Nanobody mutations at the interface with a PqqD family protein

The binding site on this PqqD family protein from Carboxylicivirga poses a mixed chemical problem. Acidic side chains and an exposed strand need polar partners, while the neighboring helices present hydrophobic surface.

Target sequence: MGKQLYKKQIGFVEKNIGEEMVIVPLVGSVAQMEKVFSLNELGSFIYKNLSNEQSAEALVSLIINEFDIDDKTAMMDLEQFLEKAVNSGIIIEITN

Starting nanobody (VHH) sequence: EVKLVESGGGLVQPGGSLRLSCAASGGTIAYYTMGWYRQTPGKQRDLVADITGRGSTNYGDSVKGRFTISRDNTKNTVYLQMNSLKPEDTAVYYCARRKRGFLDEGPPGEYYWGQGTQVTVSS

The two are predicted to dock like this:
Amino acid sequence: MGKQLYKKQIGFVEKNIGEEMVIVPLVGSVAQMEKVFSLNELGSFIYKNLSNEQSAEALVSLIINEFDIDDKTAMMDLEQFLEKAVNSGIIIEITN
Amino acid sequence: EVKLVESGGGLVQPGGSLRLSCAASGGTIAYYTMGWYRQTPGKQRDLVADITGRGSTNYGDSVKGRFTISRDNTKNTVYLQMNSLKPEDTAVYYCARRKRGFLDEGPPGEYYWGQGTQVTVSS
């Protein structure tokens, strides 16, 4: 099984609200405000760190360095986030 | 479902101290802003203090320098240390957690709330 890498999908505008975030898809240059996504502090942190390709292992390391949480819980929460984000089209999965 | 249970309230003399605790169950607090709000009869709930998942704090003007919010994620608990208490600090104090999930479509609701704990500052 090859390692999965993840990266932001293009075509979204980001707005930070404190440590949380709202992202909005663009069609052309027009924001689709009825299709907003809201990310809590973890989701926002993960999303910001996907400007370049990242593995799940790299993301877990980043999470445990920023949040007071154990690695098993961080991996479980990351996996839930990544599954939803890929299905929603805000993140792409890159198989090598 | 997230449940928040406040404790540590009571009657204290002016100038005294209390420490409130808020124990969370049904979900981690680690990635969420946690807050303390207070309410007197006939008024809206006012922010006392909040603390982000990464530990950044914010305080209401009337409590700055006297109150300290903190969190212990291993105990899934947030605290409010209240020093130099004044009669105007008398209120029901509520713990709150931001509701926003890892990734939600549309805006989530703002907070889960506890049931509150009474703090009374009187001689």

Nothing here is measured in the laboratory: the structures are predicted, and each effect is judged from a computed score for the interface. Residues are numbered sequentially along each chain, without an antibody numbering scheme. Every mutation is in the nanobody, and each mutant is compared with the baseline, the best design up to that point.

Tyr31Phe, in CDR1, gives a large predicted loss. The tyrosine rests against target Leu42, Phe67, Ile69 and Asp77 and hydrogen bonds to Asp77. Phenylalanine keeps the ring without the hydroxyl, and the mutant has no reliable docked position, suggesting that the polar tip helps anchor the loop.

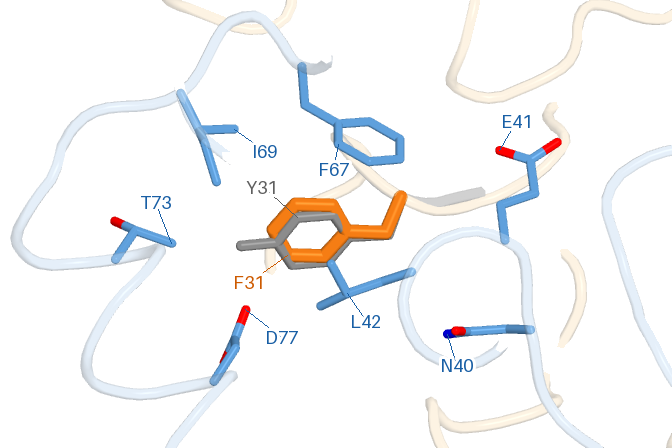
Tyr31Phe near target Leu42, Phe67, Ile69 and Asp77, with the old side chain gray, the new one orange and target residues blue. These views use one predicted model apiece and draw its polar contacts as dashes; the description keeps to bonds found in a majority of the models.

Thr52Ser, in CDR2, leaves the modelled interaction essentially unchanged. Serine retains the hydrogen bond to target Glu19 but gives up threonine's packing against it, so the methyl group appears to add little. The baseline keeps threonine.

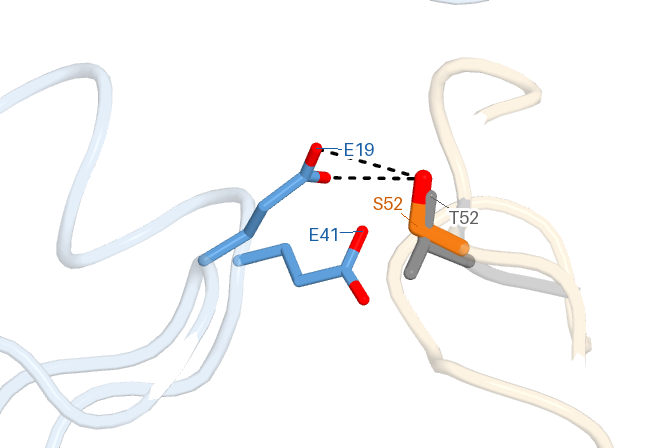
Thr52Ser beside target Glu19 and Glu41.

Tyr31Glu combined with Arg100Phe, in CDR3, is inferior by the score. Arg100 forms a salt bridge with target Glu20 and lies along Ser38, Leu39 and Asn40. Phenylalanine cannot form that bridge, and glutamate at position 31 may repel target Asp77. The mutant's placement is uncertain, and the two effects cannot be separated.

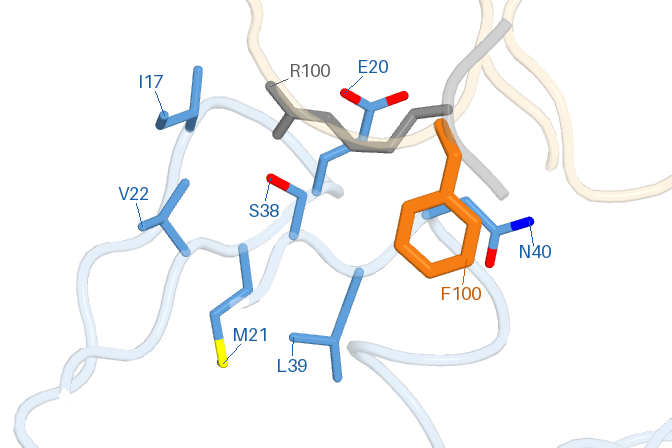
Arg100Phe laid onto the earlier design's pose, near target Glu20, Ser38, Leu39 and Asn40.

With Arg98Tyr, in CDR3, the modelled interaction gets weaker. This arginine also pairs with target Glu20, whose charge a neutral tyrosine cannot balance. That is a plausible cause, although no dependable structure of the mutant complex emerges.

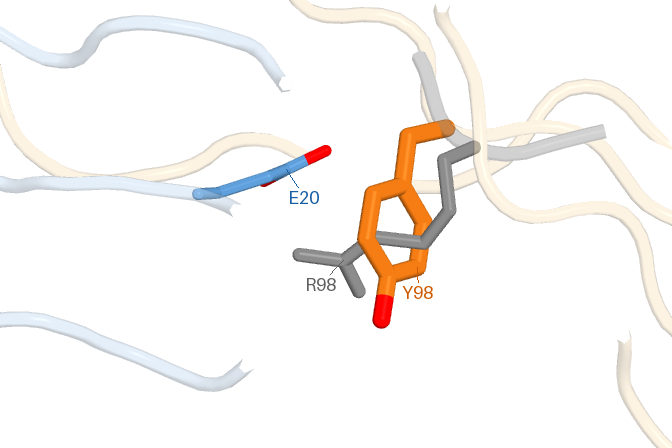
Arg98Tyr beside target Glu20.

Arg54Trp in CDR2, together with Gly101Ile in CDR3, produces a large predicted loss. Arg54 forms salt bridges with target Glu19 and Glu66 and touches Phe67, while Gly101 makes a backbone hydrogen bond with target Asn40. The mutant is not placed with confidence, and either lost charge or crowding at the glycine could be responsible.

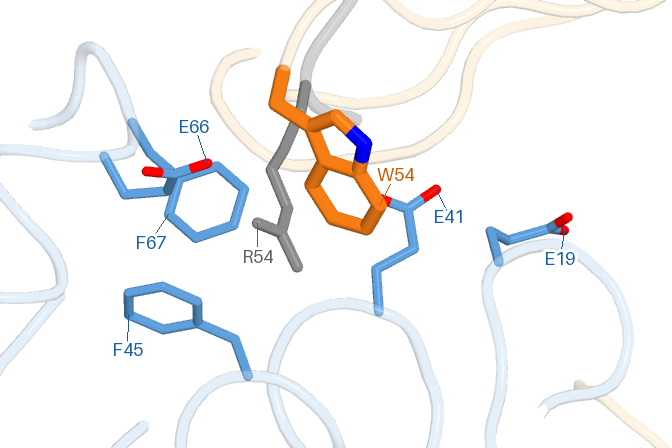
Arg54Trp among target Glu19, Glu66 and Phe67.

The CDR1 pair Tyr31Phe and Thr33Arg is far inferior by the score. Thr33 hydrogen bonds to target Glu41 through both backbone and side chain, a close arrangement that a long arginine may disturb. The complex is again poorly defined, but Tyr31Phe is already very costly alone, so the arginine's share is unknown.

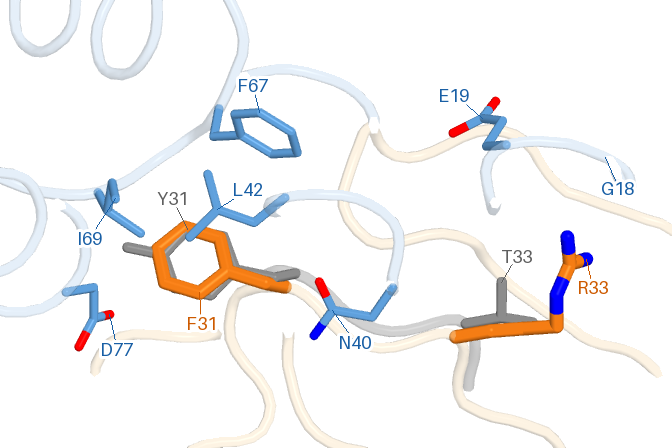
Tyr31Phe and Thr33Arg with target Glu19, Asn40, Leu42 and Asp77.

Tyr31His weakens the modelled interaction. Histidine is aromatic and can hydrogen bond, but it may be too short to reach target Asp77 while covering Leu42, Phe67 and Ile69 as tyrosine does. The predicted placement is too uncertain to confirm this.

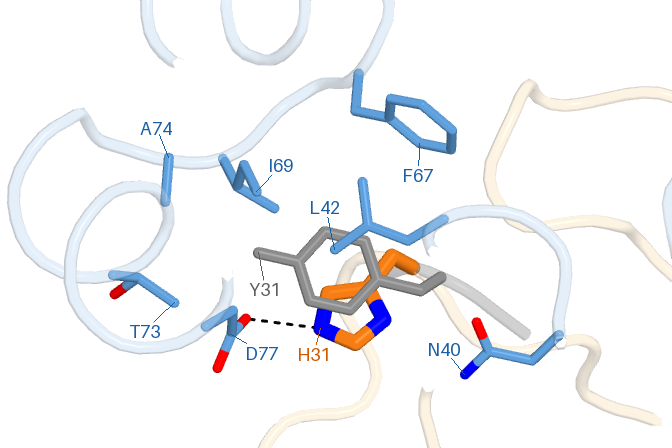
Tyr31His near target Leu42, Phe67, Ile69 and Asp77.

Ala30Leu, in CDR1, yields a predicted gain and becomes the baseline. Alanine only grazes target Phe67, Asp68 and Ile69, whereas leucine settles against Ile69. Nearby, nanobody Tyr31 gains a backbone hydrogen bond with target Glu41. Elsewhere, Arg98 takes over packing against target Glu20 from Arg100, which also leaves target Leu39, and framework Asn73 parts from target Asp68. The added hydrophobic contact and backbone bond may outweigh these losses.

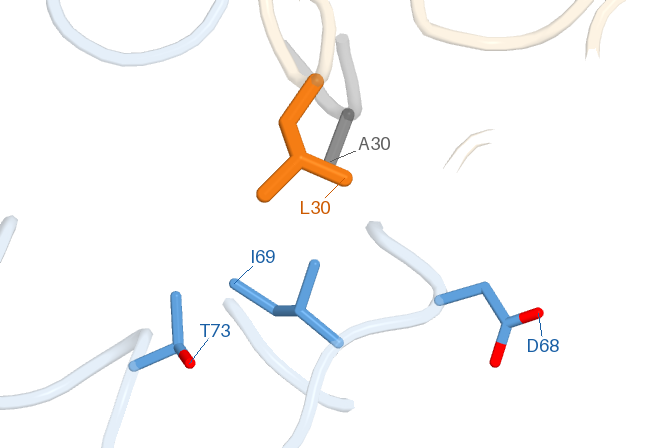
Ala30Leu beside target Asp68, Ile69 and Thr73.

Tyr32His, in CDR1 of the Leu30 baseline, brings a predicted loss. Tyrosine lies against target Asn40 and hydrogen bonds to it, while the smaller histidine only brushes Glu20, Asn40 and Glu41. Arg98 also loses its packing against target Glu20. In this background, new contacts from Arg100 to target Asn40 and from Pro107 to target Val36 apparently do not compensate.

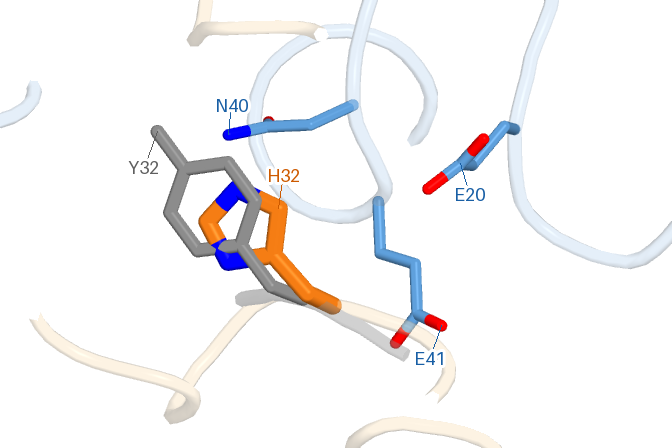
Tyr32His near target Glu20, Asn40 and Glu41.

Arg100Thr strengthens the modelled interaction and is carried forward with Leu30. In the baseline, this CDR3 arginine packs only against target Ser38. Threonine hydrogen bonds to target Glu20 and fits against Glu20, Ser38, Leu39 and Asn40, while nanobody Pro108 also reaches Ser38. A compact polar residue seems to suit this strand, despite some lost contacts, including the hydrogen bond from Thr52 to target Glu19.

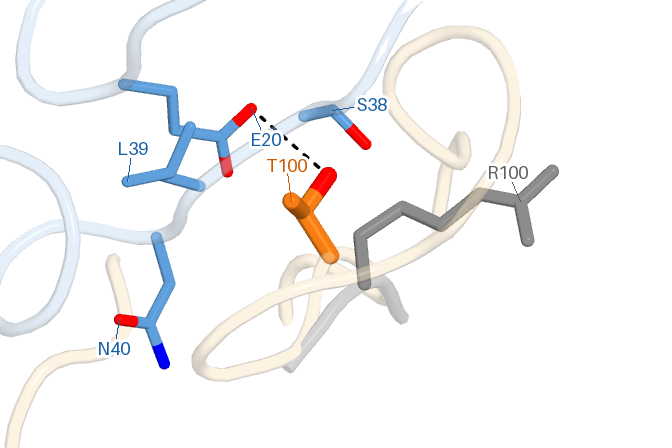
Arg100Thr with target Glu20, Ser38, Leu39 and Asn40.

Asp104Tyr, in CDR3, makes the modelled interaction much weaker. The backbone hydrogen bond with target Ser38 survives, and tyrosine now packs against that serine while nanobody Pro108 ceases to. Other contacts are gained, including a hydrogen bond from Glu105 to target Ser88, so the contacts do not explain so large a loss.

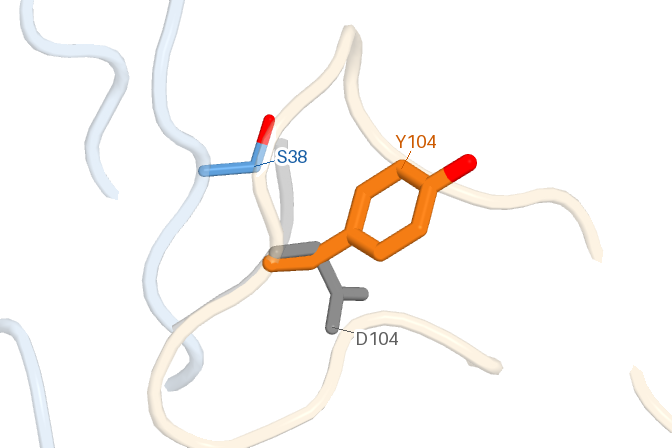
Asp104Tyr beside target Ser38.

The neighboring mutation Leu103Tyr is inferior by the score. Leucine occupies a largely hydrophobic pocket formed by target Phe37, Leu39, Phe81, Lys84, Ala85 and Ile90. Tyrosine contacts only Asn40 and Lys84, probably because it is too long and polar for the pocket. The backbone bond between nanobody Asp104 and target Ser38 disappears as well.

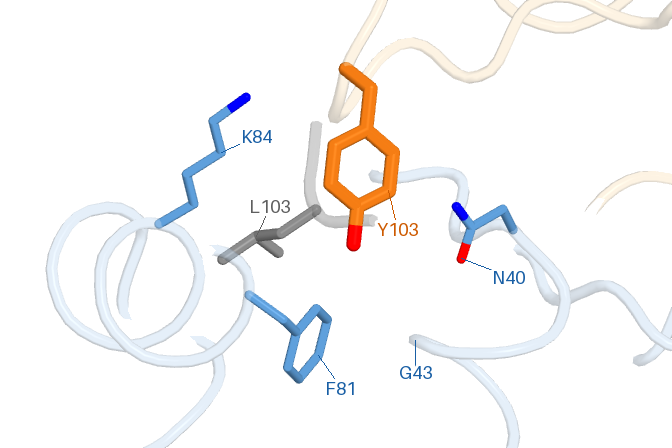
Leu103Tyr with the old binder laid onto the new pose, near target Asn40, Phe81 and Lys84.

Tyr31Gln with Pro108Ser, in CDR3, gives a large predicted loss. Glutamine still hydrogen bonds to target Asp77 but packs only against Leu42. Serine exchanges proline's packing against target Val22 and Ser38 for hydrogen bonds to Glu20 and Ser38. Nanobody Tyr32 also leaves target Asn40, and Thr33 loses its backbone bond to target Glu41, which Arg54 now engages. Polar contacts seem a poor substitute for the lost packing, although neither mutation is isolated.

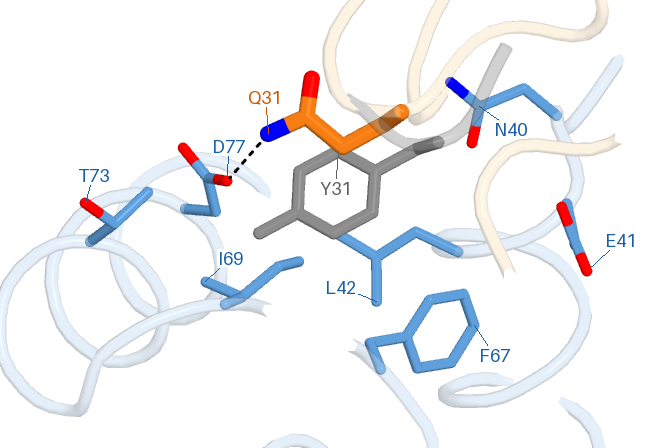
Tyr31Gln near target Leu42, Phe67, Ile69 and Asp77.

Leu30Ala with Tyr32His is superior by the score, and both enter the baseline alongside Thr100. Alanine gives up the packing against target Ile69, and histidine gives up the packing and hydrogen bond at target Asn40. New hydrogen bonds link Asn73 to the backbone of target Asp68 and the Leu103 backbone to target Lys84. With Arg100 present, Ala30 and His32 are each the less favored choice, so their effects appear to depend on each other or on Thr100. The local contacts do not explain the gain.

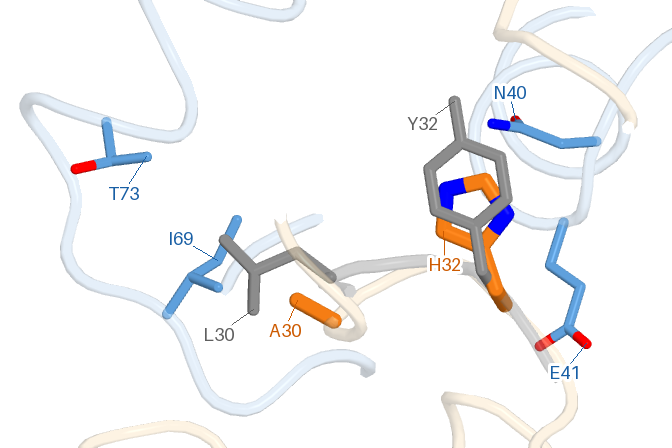
Leu30Ala and Tyr32His with target Asn40, Glu41, Ile69 and Thr73.

With Gly101Tyr, the modelled interaction gets much weaker. The backbone bond with target Asn40 persists, but adjacent Thr100 loses its hydrogen bond and packing at target Glu20, and Asn73 loses its bond to target Asp68. Glycine may allow a loop shape that bulky residues disturb, which would also fit the double mutant containing Gly101Ile.

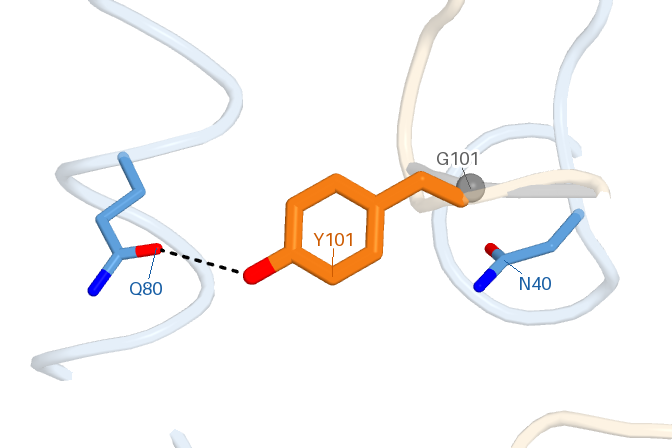
Gly101Tyr near target Asn40 and Gln80.

Glu105Phe, in CDR3, is about even by the score and is not retained. Both side chains lie against target Phe37. Phenylalanine adds contact with target Lys35, and nanobody Gly106 gains a bond to the backbone of target Ser38, but these additions bring no clear predicted benefit.

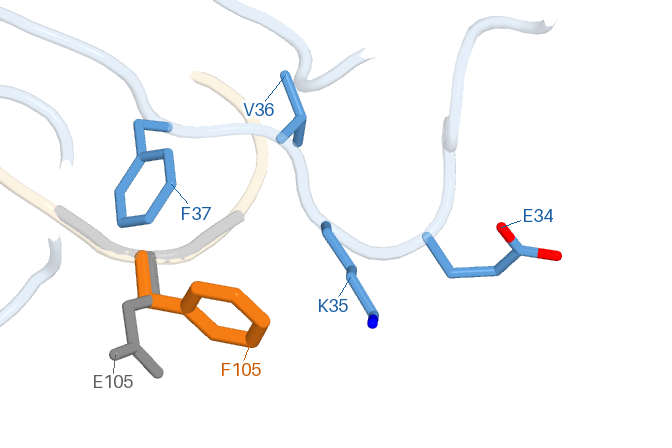
Glu105Phe beside target Lys35, Val36 and Phe37.

The best design overall differs from the start by Tyr32His and Arg100Thr, with position 30 back at alanine. It is far superior to the start by the score, and its interface is predicted with confidence.

Final nanobody sequence: EVKLVESGGGLVQPGGSLRLSCAASGGTIAYHTMGWYRQTPGKQRDLVADITGRGSTNYGDSVKGRFTISRDNTKNTVYLQMNSLKPEDTAVYYCARRKTGFLDEGPPGEYYWGQGTQVTVSS

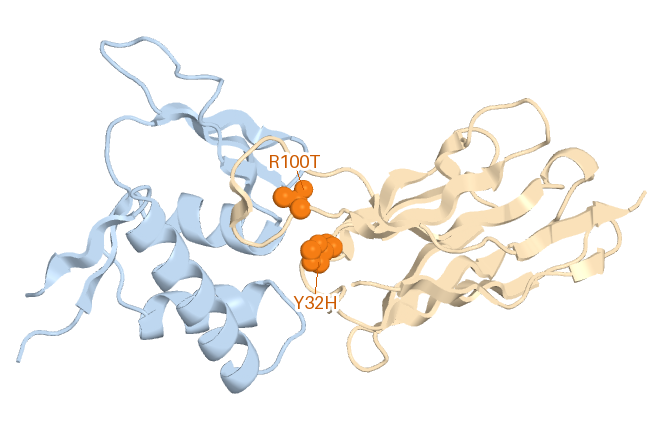
The whole final complex, with the target pale blue, the binder pale orange and side chains that differ from the start as orange spheres.

The predictions favor a binder with two anchors: tyrosine at position 31, covering target Leu42, Phe67 and Ile69 while bonding to Asp77, and leucine at position 103 in the pocket around target Phe37 and Phe81. CDR3 follows the target backbone through hydrogen bonds from Gly101, Asp104 and Gly106, and fares better with a small polar threonine at position 100. The acidic surface is met by Arg54 at target Glu19 and Glu66, Arg98 at target Glu20 and Thr33 at target Glu41, although only Arg98 is tested alone.

Position 52 tolerates serine and position 105 phenylalanine, while positions 30 and 32 are best judged together and in their sequence context. The predictions disfavor removing the hydroxyl or ring of Tyr31, replacing Arg98 with a neutral aromatic residue, and placing a bulky tyrosine at position 101, 103 or 104.